Scientist: The target is a putative beta-lactamase-inhibitor-like PepSY-like domain-containing protein from Muribaculaceae.

Its sequence: MKKFLTLFVIGIVAAMTWSCSDDDDKDRPLDYESLPAVSKAFVETYFPGDKPVKVTREGSNSRTEYDVTLASGFSVEFDAEGEWTDVDGPMNIAITNDGFIPQPIRDYVAANYTDAGINEISRDRRGYEVELTNQIELQFDQNGNFVRVDN

The starting nanobody: EVQLLESGGGEVQPGGSLRLSCAASGFTFSDAVMSWYRQAPGKQREWVSVILESGATGYAESVKGRFTISRDNAKNTLYLQMSSLRAEDTAVYYCVRFEFDLDSDDIDATFYWGQGTLVTVKP

Colleague: All the structures and binding outcomes here are computed predictions, and none comes from an experiment.

Scientist: Numbering straight along each chain, what does F100V in the binder's CDR3 do?

Colleague: It is predicted to improve binding and becomes the reference. The phenylalanine lies against target V53 and T69, while the valine keeps V53 and exchanges T69 for K54. Binder V33 also comes to rest on target A71. A smaller side chain may let the loop settle more comfortably against these target strands.

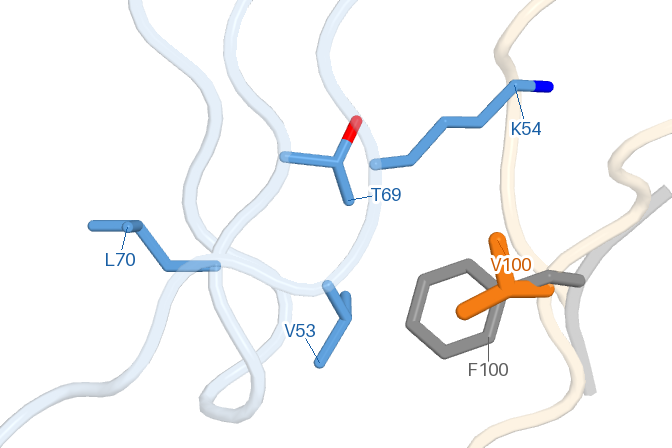
F100V beside target V53, K54 and T69, with the old side chain in gray, the new one in orange and target residues in blue. In every panel, a dashed line is a polar contact in that particular model; some don't hold up in repeat predictions, and the text doesn't count them.

Scientist: What about the same substitution nearby in CDR3, F98V?

Colleague: That variant comes out behind in the prediction, so the reference stays. The ring spans target T69, A71 and G73, whereas valine only grazes A71. Binder V33 loses target A71, and binder V100 loses target V53. Farther along the loop, D105 meets target D27, and I107 gains contact with target E77 and a backbone hydrogen bond to target T69. In this setting, those gains apparently don't make up for the ring.

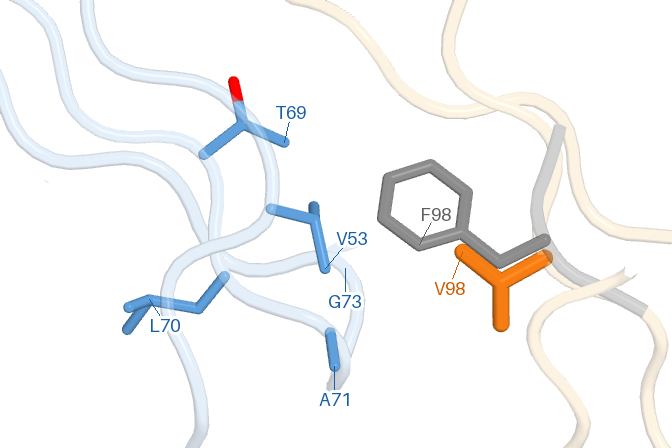
F98V with target T69, A71 and G73.

Scientist: How does I107N, also in CDR3, fare?

Colleague: Predicted affinity is about the same, and the substitution isn't kept. Isoleucine only brushes target T69, while asparagine sits against target D67 and hydrogen-bonds to it. Binder D105 also bonds to the backbone of target D27. However, binder V33 leaves target A71, and binder V100 leaves target V53 and K54. The new polar contacts may simply offset the lost packing.

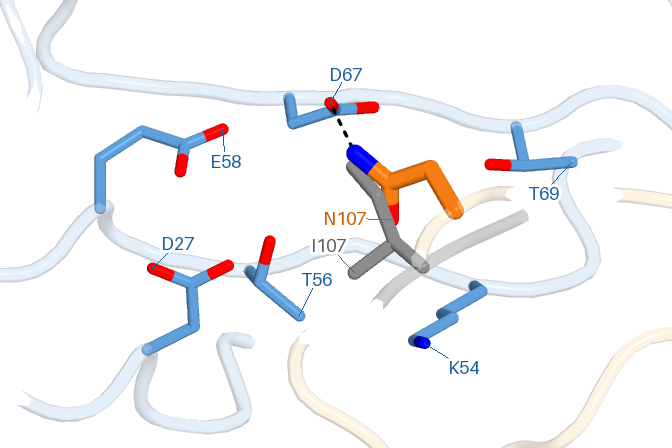
I107N among target D27, K54, D67 and T69.

Scientist: And F111L, toward the end of CDR3?

Colleague: This one is predicted to bind better, so the reference now carries F100V and F111L. Phenylalanine covers target S72, G73 and P90, and leucine retains just P90. Binder Q44 also loses target T133, and binder V100 loses target V53 and K54. Those losses don't explain a gain. Leucine may fit more easily beside the nonpolar proline ring, but that is an inference.

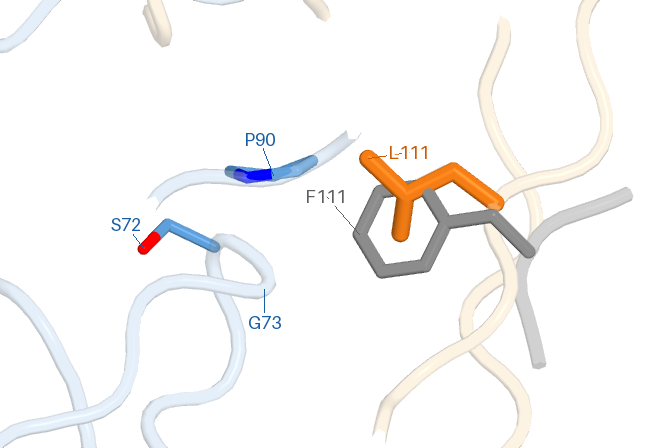
F111L next to target S72, G73 and P90.

Scientist: What happens with G58W in CDR2?

Colleague: Predicted affinity decreases sharply, and glycine stays. The glycine lies just within reach of target G49 and K51. With tryptophan, the binder can't be placed reliably on the target, so there are no new contacts to interpret. There may be no room for so large a ring, or the backbone may need glycine's flexibility.

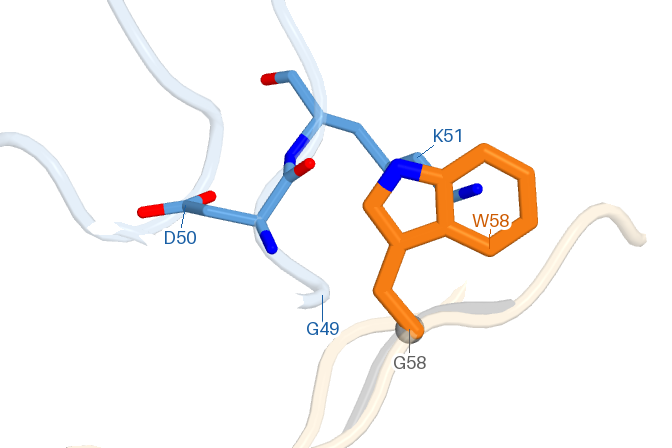
G58W, with the variant laid onto the earlier design's pose, near target G49, D50 and K51.

Scientist: Back in CDR3, what does L111E do?

Colleague: It makes a much poorer predicted binder and is dropped. Glutamate keeps leucine's contact with target P90, adds target M91 and hydrogen-bonds to that residue's backbone. Meanwhile, binder F98 trades target V53, T69 and A71 for S72 and P90. Partly burying a charge could cost more than the hydrogen bond returns, and the rearranged packing may add to that cost.

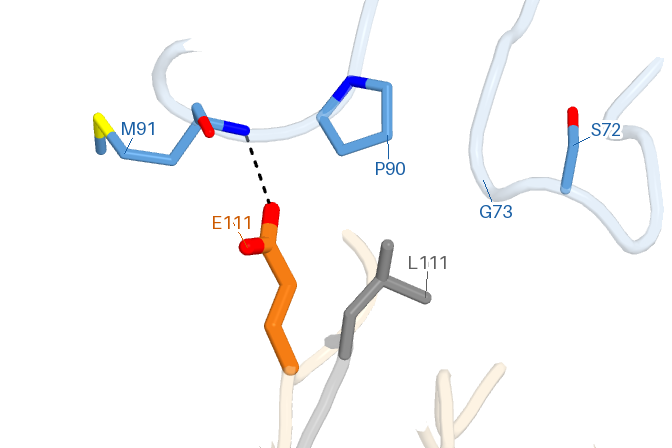
L111E with target S72, G73, P90 and M91.

Scientist: Does L102E, the same exchange elsewhere in CDR3, change anything?

Colleague: It comes out about level in the prediction, so the reference is unchanged. Leucine rests against target K54, while glutamate hardly reaches it, and binder F98 loses target A71. A glutamate near a lysine might suggest a salt bridge, but none appears in the model.

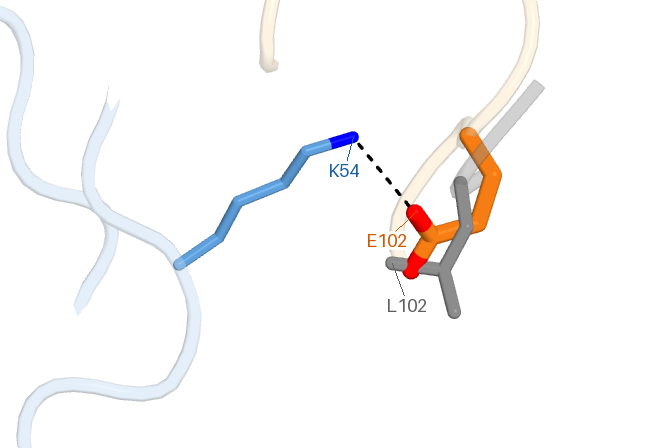
L102E beside target K54.

Scientist: What about D105N in the middle of that loop?

Colleague: Predicted binding hardly moves, and aspartate is retained. The aspartate skims target D27, and asparagine settles more closely against it. Removing a negative charge next to another should ease that approach, but the closer contact brings no clear benefit.

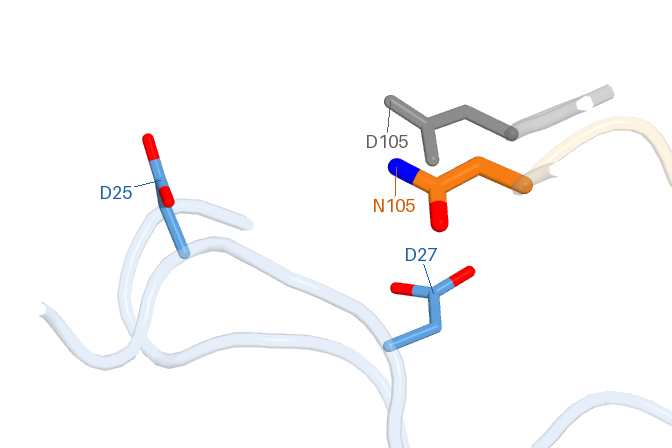
D105N, with the old binder laid onto the new pose, near target D25 and D27.

Scientist: How does the binder respond to L111W?

Colleague: That is predicted to impair binding severely, so leucine stays. Tryptophan reaches target S72 and G73 as well as P90, much as the original phenylalanine does, and binder F98 loses target V53. Both aromatic residues touch more of the target than leucine and both fare worse, which suggests that their bulk compromises the surrounding fit.

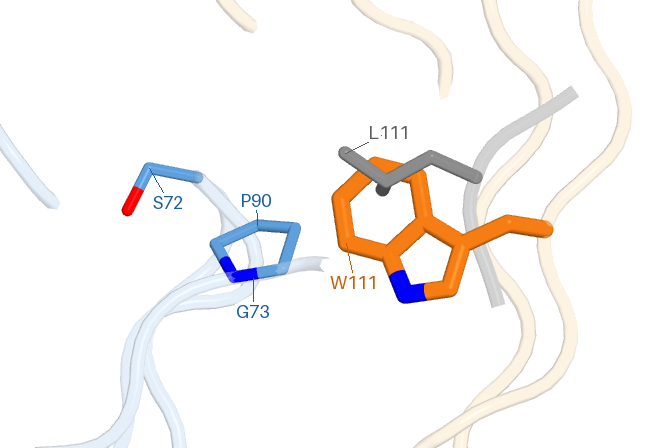
L111W alongside target S72, G73 and P90.

Scientist: And L111N at the same position?

Colleague: It falls far behind in the prediction and isn't carried forward. Asparagine makes only glancing contact with target P90, and the binder shifts on the target. Binder F98 loses target V53 and T69, while binder Q44 picks up target A116. Asparagine is fairly close to leucine in shape, so its polarity is a likely problem against the proline ring.

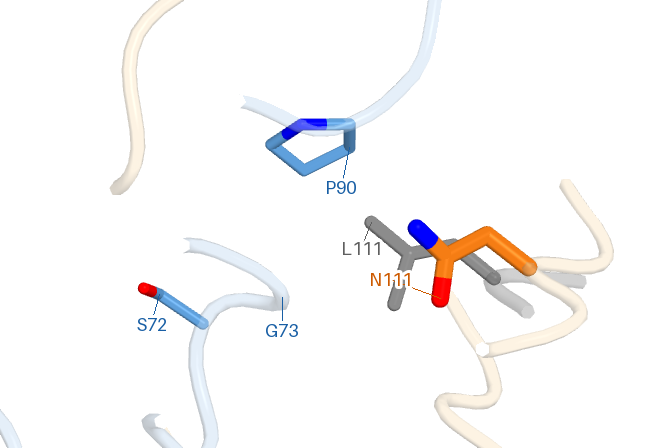
L111N near target S72, G73 and P90.

Scientist: What does Y59P do in CDR2?

Colleague: The variant is predicted to bind worse, and tyrosine remains. Either residue makes only light contact with target P48 and G49, so this comparison doesn't reveal the cause. In the starting design, though, binder Y59 forms a backbone-to-backbone hydrogen bond with target G49. Proline lacks an amide hydrogen and restricts the backbone, so it may suit that pairing poorly.

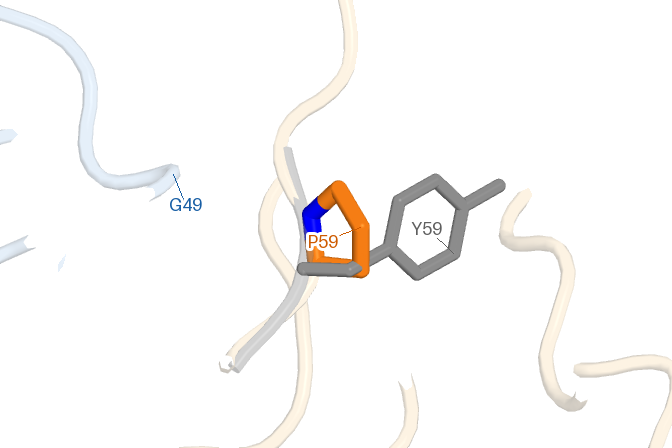
Y59P beside target G49.

Scientist: What if CDR3 takes D105S?

Colleague: Predicted affinity is essentially unchanged, and the reference stands. Serine lies against target D27, which the aspartate only brushes. As with asparagine, a neutral side chain makes closer contact without any advantage, so this contact seems to count for little.

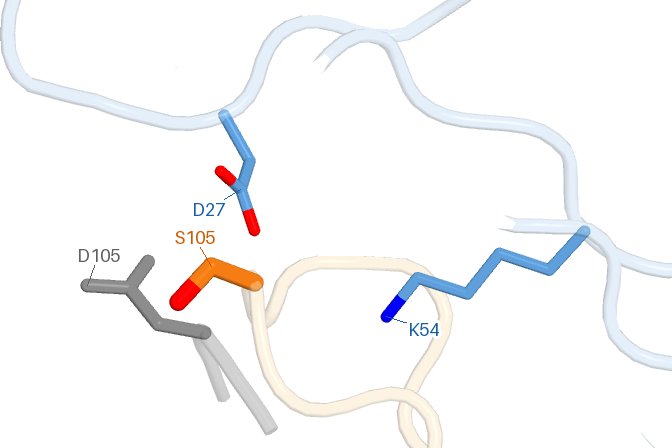
D105S with target D27 and K54.

Scientist: And A109S, farther along CDR3?

Colleague: It is predicted to bind about as well as the reference and isn't adopted. Alanine sits at the fringe of target T69 and G73, while serine has no consistent contact with the target. Binder V100 regains target V53. The added hydroxyl appears to find no partner across the interface.

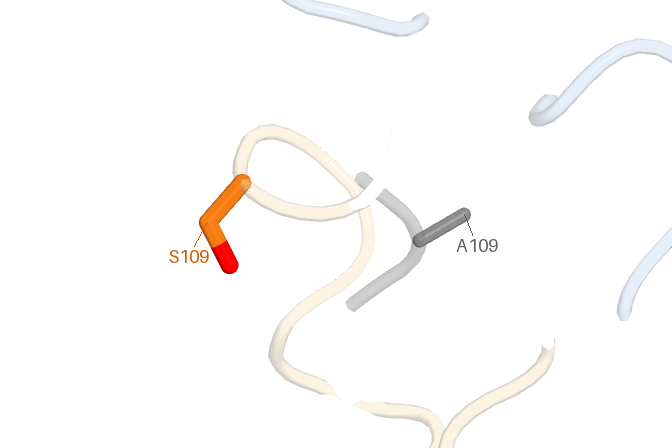
A109S, with the old binder laid onto the new pose and no target residue close enough to be drawn.

Scientist: How does L111I compare with the reference?

Colleague: Predicted affinity decreases greatly, so leucine is kept. Isoleucine still rests on target P90, but the binder's pose moves and its F98 loses target V53. These isomers are similarly hydrophobic, which points to shape. Isoleucine branches right beside the backbone and may be unable to meet the proline without displacing its neighbours.

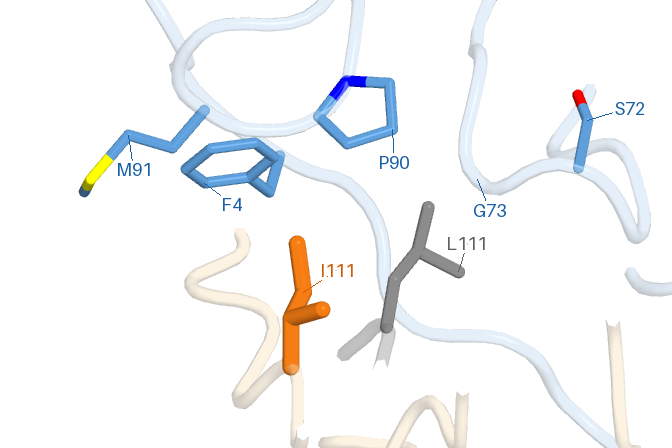
L111I among target S72, G73, P90 and M91.

Scientist: What about V50T in CDR2?

Colleague: It is predicted to bind far worse and is set aside. Threonine keeps valine's contact with target A71 and adds a hydrogen bond to its backbone. Yet the binder changes position, its L52 loses target K51, and its F98 loses target T69. Since the substitution only replaces a methyl with a hydroxyl, this spot probably favors a nonpolar group. Satisfying the hydroxyl may pull the binder out of line.

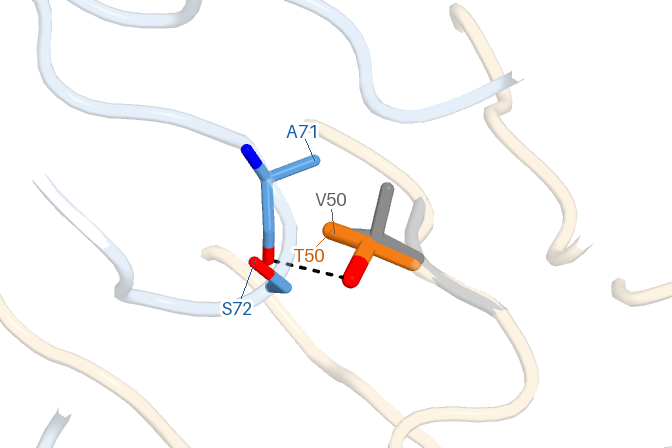
V50T, with the old binder laid onto the new pose, beside target A71 and S72.

Scientist: What does F98V do in CDR3 of the current reference, which has L111?

Colleague: Here it comes out ahead in the prediction and becomes the reference. Phenylalanine contacts target V53, T69, A71 and G73, while valine holds only A71. Binder V100 now settles against target K54 and T69, although binder T57 loses its backbone hydrogen bond to target K51.

The earlier F98V variant differs from this one only in having F111, so the effect at binder position 98 depends on position 111. Perhaps leucine lets the loop sit where V98 can reach target A71 properly and V100 can take over target T69.

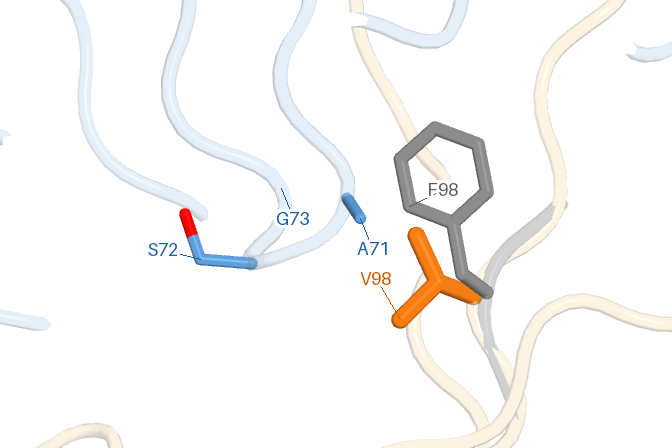
F98V, with the old binder laid onto the new pose, near target A71, S72 and G73.

Scientist: And D108E in CDR3?

Colleague: The prediction shows little difference, so aspartate stays. Both side chains put a negative charge near target D88. Lengthening the side chain presumably leaves any repulsion in place, and it doesn't tell us what removing the charge would do.

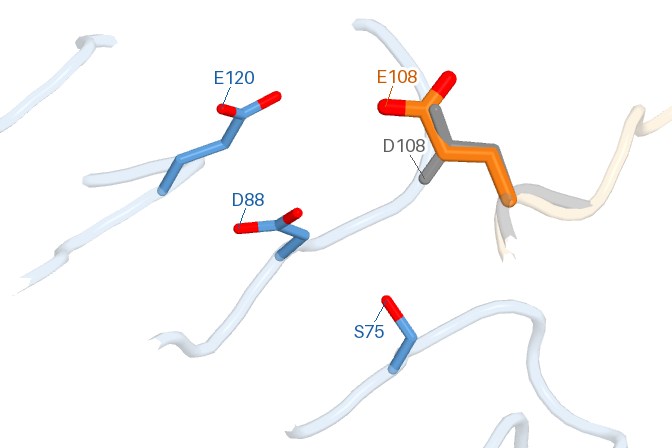
D108E with target S75, D88 and E120.

Scientist: Which design is best overall?

Colleague: The one carrying F98V, F100V and F111L. It is a far better predicted binder than the start, and its interface is modelled with confidence.

Its sequence: EVQLLESGGGEVQPGGSLRLSCAASGFTFSDAVMSWYRQAPGKQREWVSVILESGATGYAESVKGRFTISRDNAKNTLYLQMSSLRAEDTAVYYCVRVEVDLDSDDIDATLYWGQGTLVTVKP

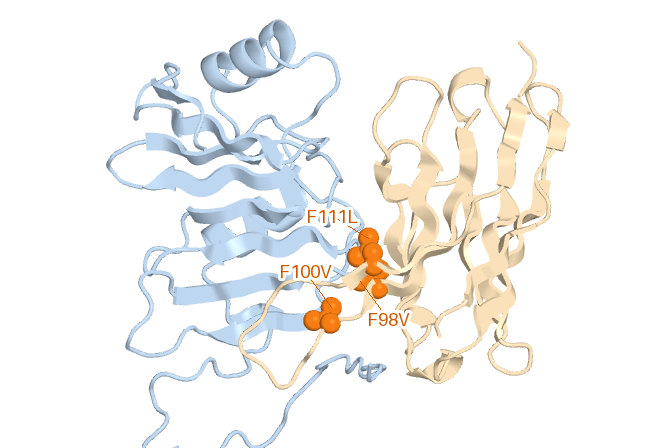
The whole final complex, with the target in pale blue, the binder in pale orange and the side chains that differ from the start as orange spheres.

Scientist: So what does this target want from a binder?

Colleague: The predictions favor modestly sized nonpolar side chains of the right shape. Binder V33, V50 and V98 gather around target A71, binder V100 lies on target K54 and T69, and binder L111 meets target P90. Leucine beats every alternative tried at 111, and valine at 98 is favored alongside L111 but not F111.

The modelled interface also draws on the framework. Binder Y37, R45 and W113 surround target I93, with Y37 hydrogen-bonding to the backbone of target S72, and binder W47 covers target G49, D50 and S72. No variant probes those framework positions. Backbone hydrogen bonds link binder Y59 to target G49, binder D101, S104 and D106 to target K54, and binder I107 to target T69.

The substitutions tried at binder 102, 105, 107, 108 and 109 make little predicted difference. The predictions disfavor threonine at binder 50, tryptophan at 58, proline at 59, and the aromatic, polar, charged or beta-branched residues tried at 111. On this surface, they favor a well-fitting aliphatic side chain over extra bulk or an added hydrogen bond that comes at the expense of nearby packing.